# Mutating an antibody Fv against the cold shock-like protein CspA

The binder covers a face of CspA where aromatic side chains lie exposed on β-strands, bordered by charged and polar residues. This CspA comes from a Rickettsiales endosymbiont of Stachyamoeba lipophora.

Target sequence: MLQGKIKWFNYNKGYGFVQPDNGDKDVFVHISALEKAGINVNDGDLVSYELSTQKGRTSAVNLKKLD

Starting Fv: VH: QVQLQESGPGLVKPSETLSLTCTVSGGSSSNDIIEWGWIRQPPGKGLEWIGSIVYGRPPIYNPSLKSRVTISVDTSKNQFSLKMNSMTAADTAVYYCARILISLDSDGIYGPYEYFDYWGQGTLVTVSS VL: QSALTQPPSVSGAPGQRVAISCTGSSANIGGGNYVHWYQQLPRTAPKLLIYGNSNRPSGVPDRFSGSQSGTSASLVITGLQPEDEADYFCQSLDSSSKGYVFGTGTKVTVL

Structure prediction before any mutation:
Amino acid sequence: MLQGKIKWFNYNKGYGFVQPDNGDKDVFVHISALEKAGINVNDGDLVSYELSTQKGRTSAVNLKKLD
Amino acid sequence: QVQLQESGPGLVKPSETLSLTCTVSGGSSSNDIIEWGWIRQPPGKGLEWIGSIVYGRPPIYNPSLKSRVTISVDTSKNQFSLKMNSMTAADTAVYYCARILISLDSDGIYGPYEYFDYWGQGTLVTVSS
Amino acid sequence: QSALTQPPSVSGAPGQRVAISCTGSSANIGGGNYVHWYQQLPRTAPKLLIYGNSNRPSGVPDRFSGSQSGTSASLVITGLQPEDEADYFCQSLDSSSKGYVFGTGTKVTVL
């Protein structure tokens, strides 16, 4: 499980980015990942997540909010 | 390979509504990560983002223009449109449509790089009585 | 909202180095948002030149380079060529509007 914070998420665009705790590059998150997790996020929220790579594109999936 | 073309009137009277259409051709996509935008440039001046839309999502607008702008999509025609109410001489500009794309960096990971990768040729709109 | 600030013009002789500044605020460049640069030749649409502060798309010569520090970014052209005479614009995401802001533009003149 990776950890980071929501750098920003724009519900009108349907995507945003997670800033990883380990200093890696920001990771794309699509709104469908939030819907599957049943969560809503605000900028700066702490999350755990996994990486999924499809067609050479990596995104955050299986997100959970952290306290 | 993606081509965008603006169409609409070149002359608009003061207080009237501008209506422009952008036709997308050459491998257009309704992918959630692609955004379609309108930008304007007064003659001899800089670029101003008017608004944009990710397909299937609500539009986003420049706050300074939001009260008089509407952007919509017609997927059956591969088109998106701009309406701008209450035109004045200050709105005389070249209007561009463009695609905004999230670019992968060199290692194939999505970055937070949102930039305008394909532009139409632009259409001059003059507001004059 | 407010545009990113650029000098109105810069000039140099062929072979010289010119630099173009792009100054924003904590809502855009200073908030960790990346800067992109566009070249606009006369009577044409802008064309992407630099993305993500410092990355060159395929086909852009290495004499063009970009950097970012604090609330500002810079585009540097070394070995200035006559074909580099154009308008240059920076652009960033603006966190306060959740939209895009462009720079005021800089005309590069090759003497």
């Amino acid at each position: 499980m990776l950890q980071g914070k929501i750098k920003w998420f724009n519900y009108n665009k349907g995507y945003g980015f997670v800033q990883p705790d380990n200093g890696d590059k920001d990771v794309f998150v699509h709104i469908s990942a939030l819907e599957k997790a049943g969560i809503n996020v605000n900028d700066g929220d702490l999350v755990s997540y996994e990486l999924s790579t499809q067609k050479g594109r990596t995104s955050a999936v299986n997100l959970k909010k952290l306290d | 390979q993606v081509q965008l073309q603006e169409s609409g009137p070149g002359l608009v009277k003061p207080s009237e509504t501008l209506s422009l259409t952008c036709t997308v051709s050459g491998g257009s996509s309704s992918n959630d990560i692609i955004e379609w935008g309108w930008i304007r440039q007064p003659p001899g001046k800089g670029l101003e983002w008017i608004g944009s839309i990710v397909y299937g999502r609500p539009p986003i607008y420049n706050p300074s223009l939001k009260s008089r702008v509407t952007i919509s999509v017609d997927t059956s025609k591969n088109q998106f449109s701009l309406k701008m109410n209450s035109m004045t001489a200050a709105d005389t500009a070249v209007y561009y449509c463009a695609r905004i794309l999230i670019s992968l960096d060199s290692d194939g990971i999505y970055g937070p790089y949102e930039y305008f990768d394909y532009w139409g040729q632009g259409t001059l709109v003059t507001v004059s009585s | 909202q407010s545009a990113l600030t650029q000098p109105p013009s810069v000039s140099g002789a062929p072979g010289q180095r010119v630099a173009i500044s792009c100054t924003g605020s904590s809502a855009n460049i200073g908030g960790g948002n990346y800067v992109h640069w566009y070249q606009q030749l006369p009577r044409t649409a802008p064309k992407l030149l630099i993305y993500g502060n410092s990355n060159r798309p395929s086909g852009v010569p290495d004499r063009f380079s970009g950097s970012q520090s604090g609330t500002s970014a810079s585009l540097v052209i070394t070995g200035l060529q006559p074909e580099d005479e154009a308008d240059y614009f920076c652009q960033s995401l603006d966190s306060s509007s959740k939209g895009y802001v462009f720079g005021t533009g800089t005309k590069v003149t090759v003497l």

All structures and binding changes here are computational predictions, unconfirmed by measurement. Binder residues are marked HC (heavy chain) or LC (light chain), and unmarked residues belong to the target. Numbering is sequential along each chain. Each candidate is built on, and compared with, the baseline: the best design so far.

## 1. HC p.Ile33Val and p.Tyr110Ser

HC p.Ile33Val with HC p.Tyr110Ser: good idea or bad idea for binding? Bad idea; predicted binding drops. In the baseline both residues rest against Phe28, and HC Tyr110 also hydrogen-bonds to Arg57. The candidate cannot be placed reliably on the target. Smaller side chains may leave Phe28 uncovered, though neither mutation can be singled out.

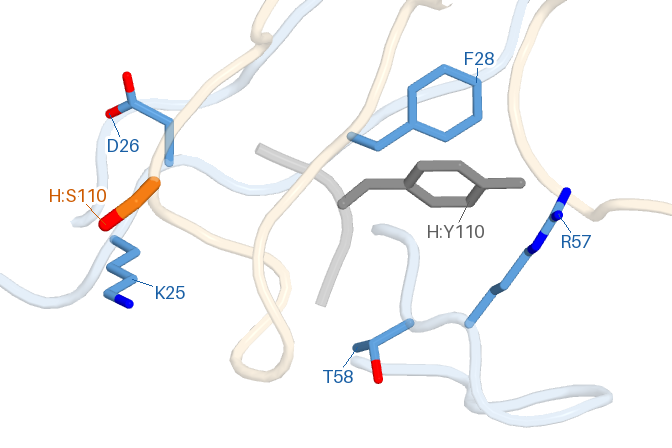
HC p.Tyr110Ser, overlaid on the baseline pose near Phe28 and Arg57, with the old side chain gray, the new one orange and target residues blue. Only one of the repeated predictions is pictured each time, with dashes for its possible hydrogen bonds; the text follows the consensus of the predictions, so the two can differ.

## 2. HC p.Ile33Ser

Verdict on HC p.Ile33Ser? Detrimental, by prediction. Again no dependable pose emerges, this time from a single mutation. A small polar serine is probably a poor substitute for isoleucine against the nonpolar ring of Phe28.

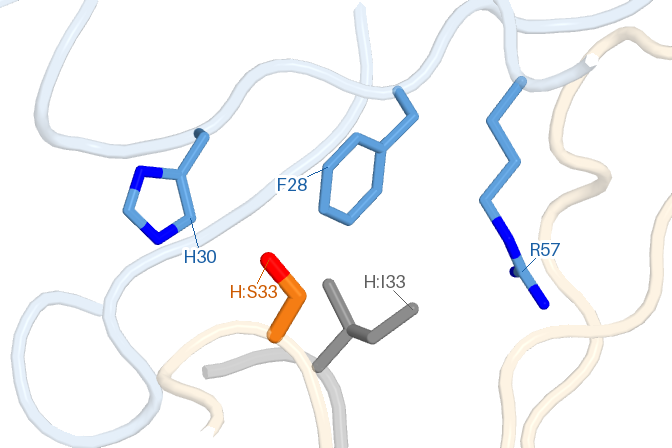
HC p.Ile33Ser with Phe28, His30 and Arg57.

## 3. LC p.Lys98Arg

How does LC p.Lys98Arg affect recognition of the target? Predicted recognition looks essentially the same. Arginine keeps lysine's salt bridge to Asp43 and adds a hydrogen bond to the Phe9 backbone, without evident benefit. The starting design remains the baseline.

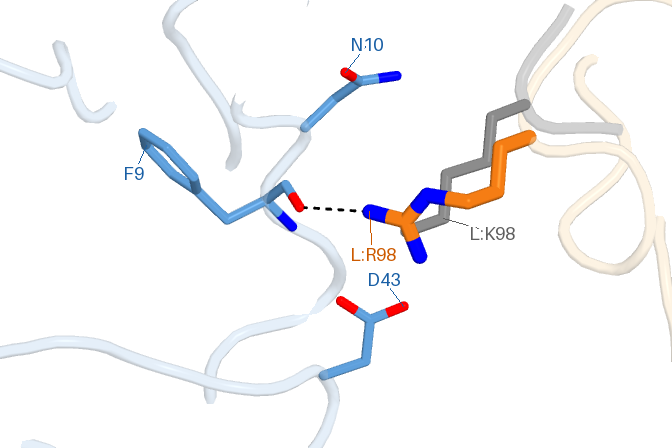
LC p.Lys98Arg with Phe9, Asn10 and Asp43.

## 4. HC p.Gly108Glu and LC p.Gly32Ser

Are HC p.Gly108Glu and LC p.Gly32Ser a good idea? No, modelled binding falls. HC Gly108 skims Gly56, Arg57 and Thr58, while the LC Gly32 backbone hydrogen-bonds to Lys7. With both replaced, the pose is uncertain. Either loop might need glycine's small size or backbone freedom.

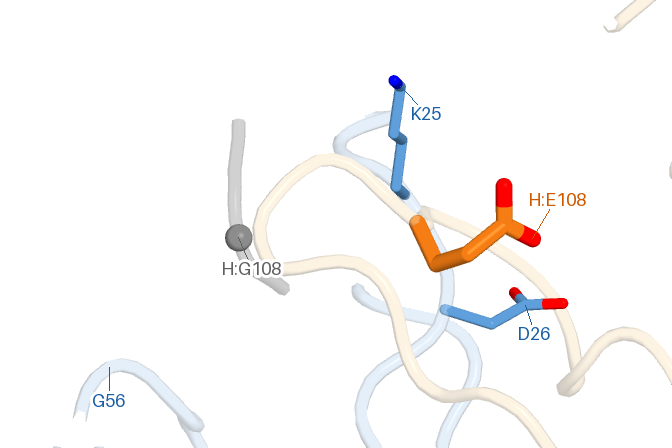
HC p.Gly108Glu, overlaid on the baseline pose near Lys25, Asp26 and Gly56.

## 5. HC p.Asn31Gly and p.Ile109His

What is the verdict on HC p.Asn31Gly with HC p.Ile109His? Predicted to be beneficial. HC Gly31 grazes Arg57, where asparagine has no stable contact. HC His109 keeps isoleucine's contact with Thr58 and also reaches Lys25, so a polar ring may suit this polar edge.

Nearby, HC Ile102 moves from Phe28 to Phe17, and HC Tyr110 gains Phe17 but loses its hydrogen bond to Arg57. The credit cannot be divided, and both mutations enter the baseline.

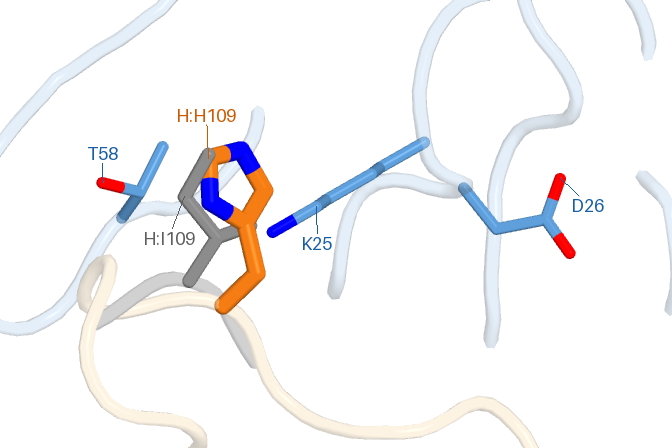
HC p.Ile109His with Lys25, Asp26 and Thr58.

## 6. HC p.Gly31Asn and p.Arg57Ala

What do HC p.Gly31Asn and HC p.Arg57Ala do to recognition? It suffers badly in the prediction, and no trustworthy pose remains. HC Arg57 hydrogen-bonds to the backbone of Tyr11 and Asn12 and lies along Lys13 and Gly14. Alanine cannot make those side-chain bonds. That is the likelier cause, since the starting design tolerates HC Asn31, but the reversion may contribute.

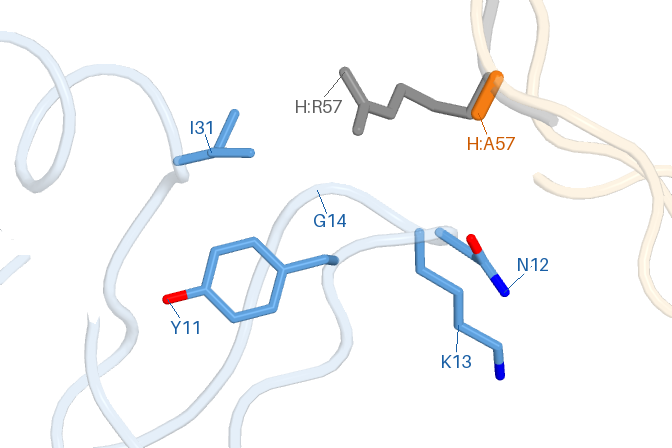
HC p.Arg57Ala with Tyr11, Asn12, Lys13 and Gly14.

## 7. LC p.Leu93Tyr and p.Lys98Ser

LC p.Leu93Tyr plus LC p.Lys98Ser: good idea or bad? Bad; computed affinity declines. LC Tyr93 presses on Trp8, which leucine only brushes in this baseline, and LC Ser98 grazes Asn10 just as lysine does. HC Glu35 gains a salt bridge to Lys13, while HC His109 leaves Lys25. These contacts do not clearly explain the decline.

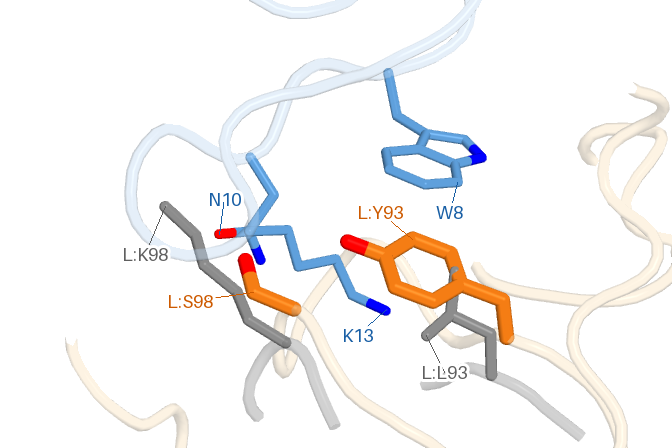
LC p.Leu93Tyr and p.Lys98Ser with Trp8, Asn10 and Lys13.

## 8. HC p.Pro58Leu

Verdict on HC p.Pro58Leu? Beneficial, according to the model. Leucine keeps proline's contact with Asn12 and adds a backbone-to-backbone hydrogen bond to it. Proline has no amide hydrogen to donate and restricts the loop, so the gain plausibly comes from freeing the backbone. HC Leu58 joins the baseline.

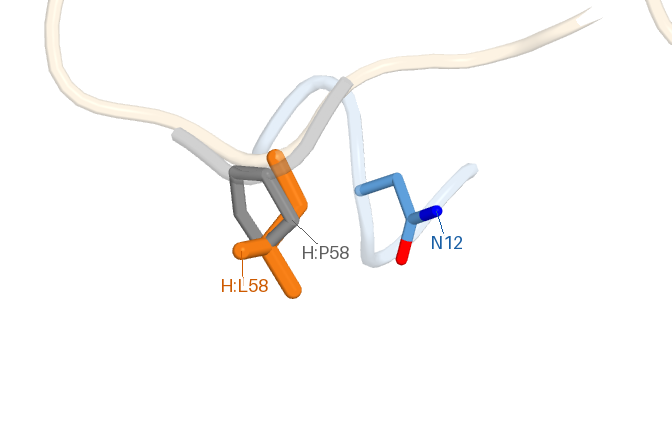
HC p.Pro58Leu with Asn12.

## 9. LC p.Asp94Glu and p.Lys98Arg

Do LC p.Asp94Glu and LC p.Lys98Arg change how well the target is recognised? Hardly, in the prediction. Neither acid at LC 94 makes lasting contact. Where lysine only grazes Asn10, LC Arg98 meets Trp8, Asn10 and Lys13, with a backbone hydrogen bond to the last. Losses may offset this: HC Tyr110 leaves Phe17, HC Pro112 leaves Asp26 and HC Glu114 leaves Trp8.

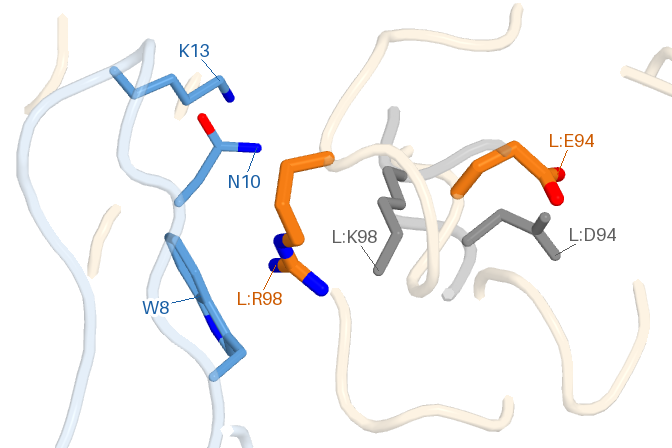
LC p.Lys98Arg and p.Asp94Glu with Trp8, Asn10 and Lys13.

## 10. HC p.Glu114Phe

HC p.Glu114Phe: good idea or bad idea? Neither, really; predicted binding holds steady. Phenylalanine keeps the contacts with Trp8 and Tyr15 and adds Phe17, but gives up glutamate's salt bridge to Lys13 and hydrogen bond to Tyr15. The pose shifts, with HC Glu35 taking over Lys13, HC Leu104 reaching Phe17 and Phe28, and HC Asp105 losing its bridge to Lys25. It looks like an even trade of polar bonds for nonpolar contact, and the baseline stays.

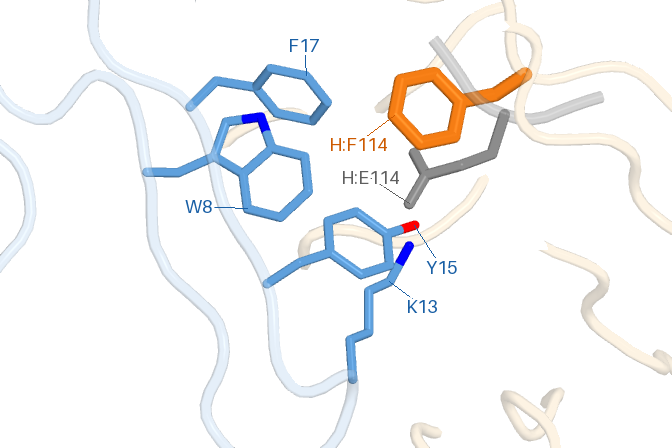
HC p.Glu114Phe with Trp8, Lys13, Tyr15 and Phe17.

## 11. HC p.Tyr110Arg

And the verdict on HC p.Tyr110Arg? Predicted to be strongly detrimental. Tyrosine lies against Phe17 and Phe28, whereas arginine scarcely reaches Phe17. The binder shifts, HC Ile33 loses Phe28, and HC Arg57 loses its bond to the Asn12 backbone. A flexible, charged side chain seems a poor replacement for a ring on this aromatic patch.

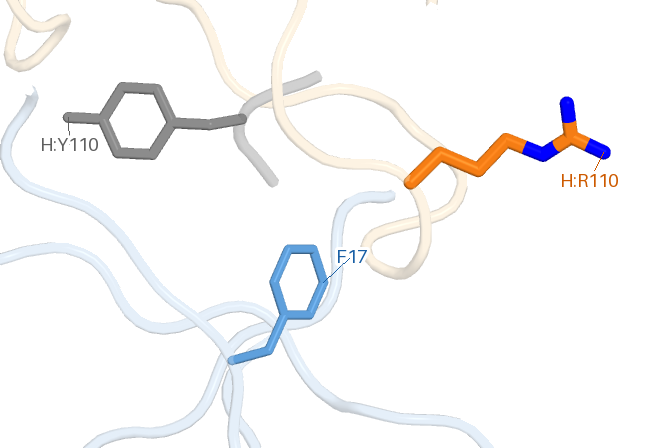
HC p.Tyr110Arg near Phe17, with the old binder overlaid on the new pose.

## 12. HC p.Pro112Arg

What effect does HC p.Pro112Arg have on recognition? Modelled recognition suffers. Arginine keeps proline's contacts with Phe17 and Asp26 and forms a salt bridge to Asp26, but it also brings its positive charge close to Lys7. Repulsion, or the loss of proline's rigidity, may outweigh both that bridge and the new bonds from HC Asp32 and HC Tyr110 to Arg57.

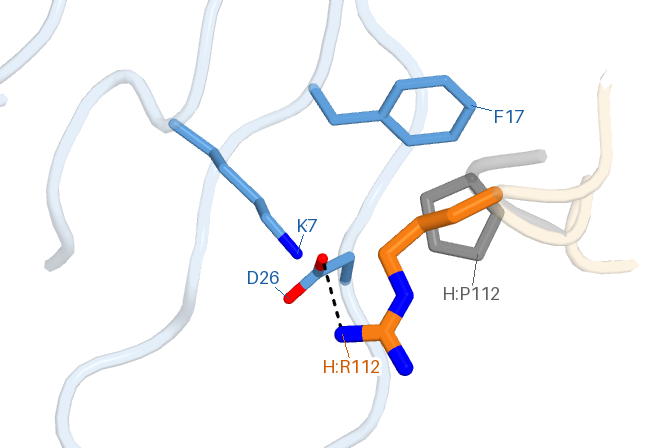
HC p.Pro112Arg with Lys7, Phe17 and Asp26.

## 13. LC p.Lys98Arg

Is LC p.Lys98Arg alone a good or bad idea on this baseline? Neither; expected affinity is about the same. Arginine replaces a glancing contact at Asn10 with a salt bridge to Asp43 and a hydrogen bond to the Phe9 backbone. Such bonds may earn little if they compete with water.

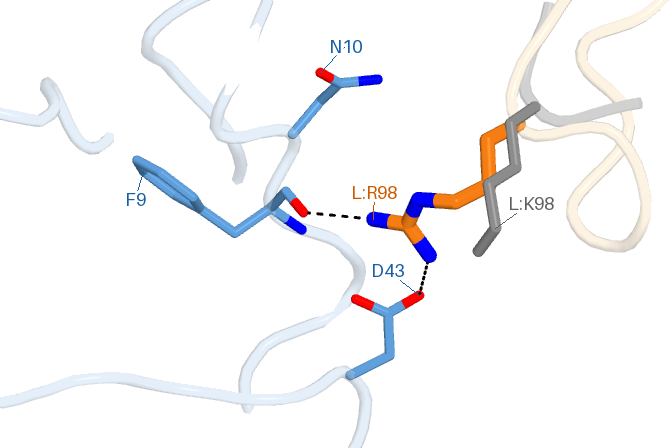
LC p.Lys98Arg with Phe9, Asn10 and Asp43.

## 14. HC p.Glu114Phe and LC p.Lys98Arg

Verdict on HC p.Glu114Phe together with LC p.Lys98Arg? Detrimental in the model, although each is neutral alone. HC Phe114 touches Tyr15 and Phe17 but not Trp8, while LC Arg98 settles against Trp8 and Lys13. Glutamate's polar bonds are gone, as is the LC Gly32 bond to Lys7. The two new side chains may compete for room around Trp8.

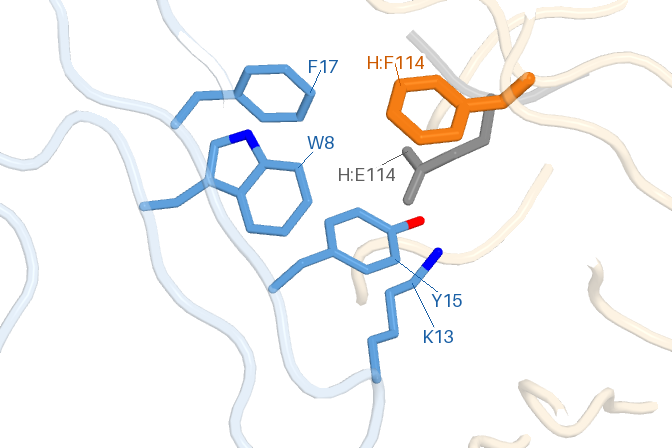
HC p.Glu114Phe with Trp8, Lys13, Tyr15 and Phe17.

## 15. LC p.Leu93Ile

How does recognition respond to LC p.Leu93Ile? It is predicted to weaken. Both isomers lie against Trp8, so the contacts offer no explanation. Isoleucine branches closer to the backbone and may fit less comfortably.

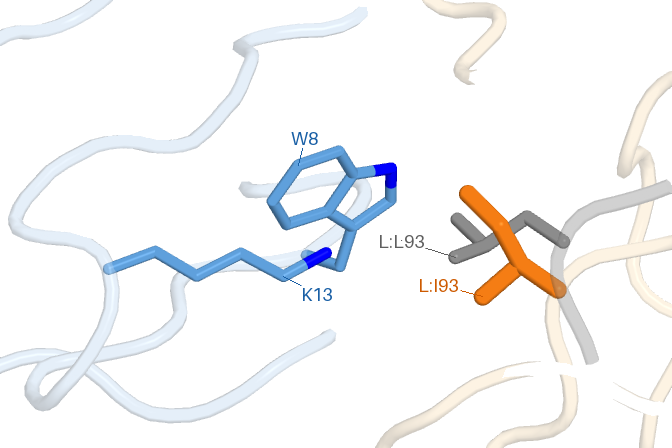
LC p.Leu93Ile with Trp8 and Lys13.

## 16. HC p.Glu114Phe and LC p.Ser95Asn

HC p.Glu114Phe with LC p.Ser95Asn: good idea or bad? Good idea; predicted affinity rises. HC Phe114 spans Trp8, Tyr15 and Phe17, and the pose shifts as in candidate 10, with HC Glu35 bridging to Lys13 and HC Leu104 covering Phe17 and Phe28. LC Asn95 lightly touches Lys7, Trp8 and Asp43, where serine has no regular contact.

Since HC Phe114 alone is neutral, the asparagine appears to tip the balance in this pairing, though its faint contacts hardly show why. Both mutations enter the baseline.

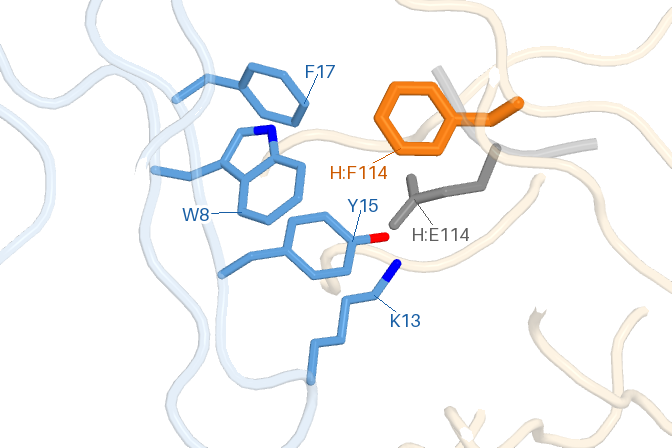
HC p.Glu114Phe with Trp8, Lys13, Tyr15 and Phe17.

## 17. HC p.Gly111Met and LC p.Lys98Arg

What is the verdict on HC p.Gly111Met with LC p.Lys98Arg? Detrimental, as computed. Methionine loses glycine's light touch on Lys25. LC Arg98 keeps the Asp43 bridge and bonds to the Phe9 backbone, but drops lysine's contacts with Trp8, Asn10 and Lys13. HC Asp105 and HC Asp107 gain salt bridges to Lys25, while HC Leu104 leaves Phe17 and Phe28. Uncovering those rings may be the cost, though neither mutation is isolated.

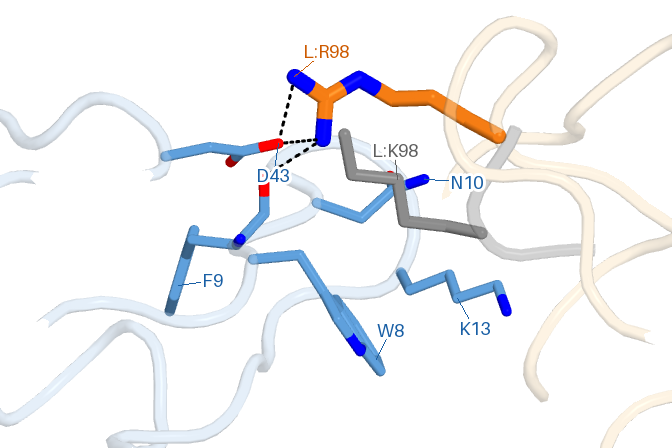
LC p.Lys98Arg with Trp8, Phe9, Asn10, Lys13 and Asp43.

## The resulting design

Candidate 16 is the best overall, with a confidently modelled interface and far better predicted binding than the start. It carries HC p.Asn31Gly, p.Pro58Leu, p.Ile109His and p.Glu114Phe, plus LC p.Ser95Asn.

Final Fv: VH: QVQLQESGPGLVKPSETLSLTCTVSGGSSSGDIIEWGWIRQPPGKGLEWIGSIVYGRLPIYNPSLKSRVTISVDTSKNQFSLKMNSMTAADTAVYYCARILISLDSDGHYGPYFYFDYWGQGTLVTVSS VL: QSALTQPPSVSGAPGQRVAISCTGSSANIGGGNYVHWYQQLPRTAPKLLIYGNSNRPSGVPDRFSGSQSGTSASLVITGLQPEDEADYFCQSLDNSSKGYVFGTGTKVTVL

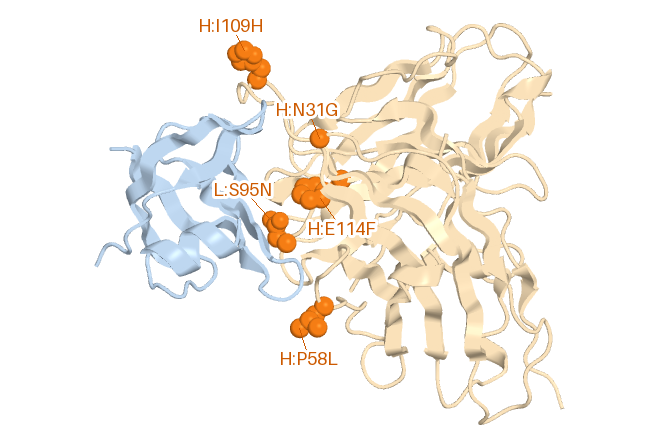
The final complex, with the target pale blue, the binder pale orange and side chains that differ from the start as orange spheres.

## What does this target want from a binder?

The predictions favor nonpolar cover over Trp8, Tyr15, Phe17 and Phe28, supplied by HC Ile33, Leu104, Pro112 and Phe114 and by LC Leu93. HC Phe114 pays off only alongside LC Asn95 among these candidates.

Around that patch they favor well-placed polar partners. The loop from Tyr11 to Gly14 is held by HC Arg57 and the backbone of HC Leu58, while HC Glu35 and LC Tyr100 engage Lys13. LC Lys98 pairs with Asp43, and the backbone of LC Gly32 bonds to Lys7.

They disfavor serine at HC 33, isoleucine at LC 93, positive charge near Lys7, and arginine in place of HC Tyr110, even though that tyrosine is not among the final pose's main contacts. Replacing HC Arg57 or the loop glycines looks risky, on evidence from paired mutations only. Arginine at LC 98 never brings a predicted gain, a reminder that an extra hydrogen bond or salt bridge need not improve a design.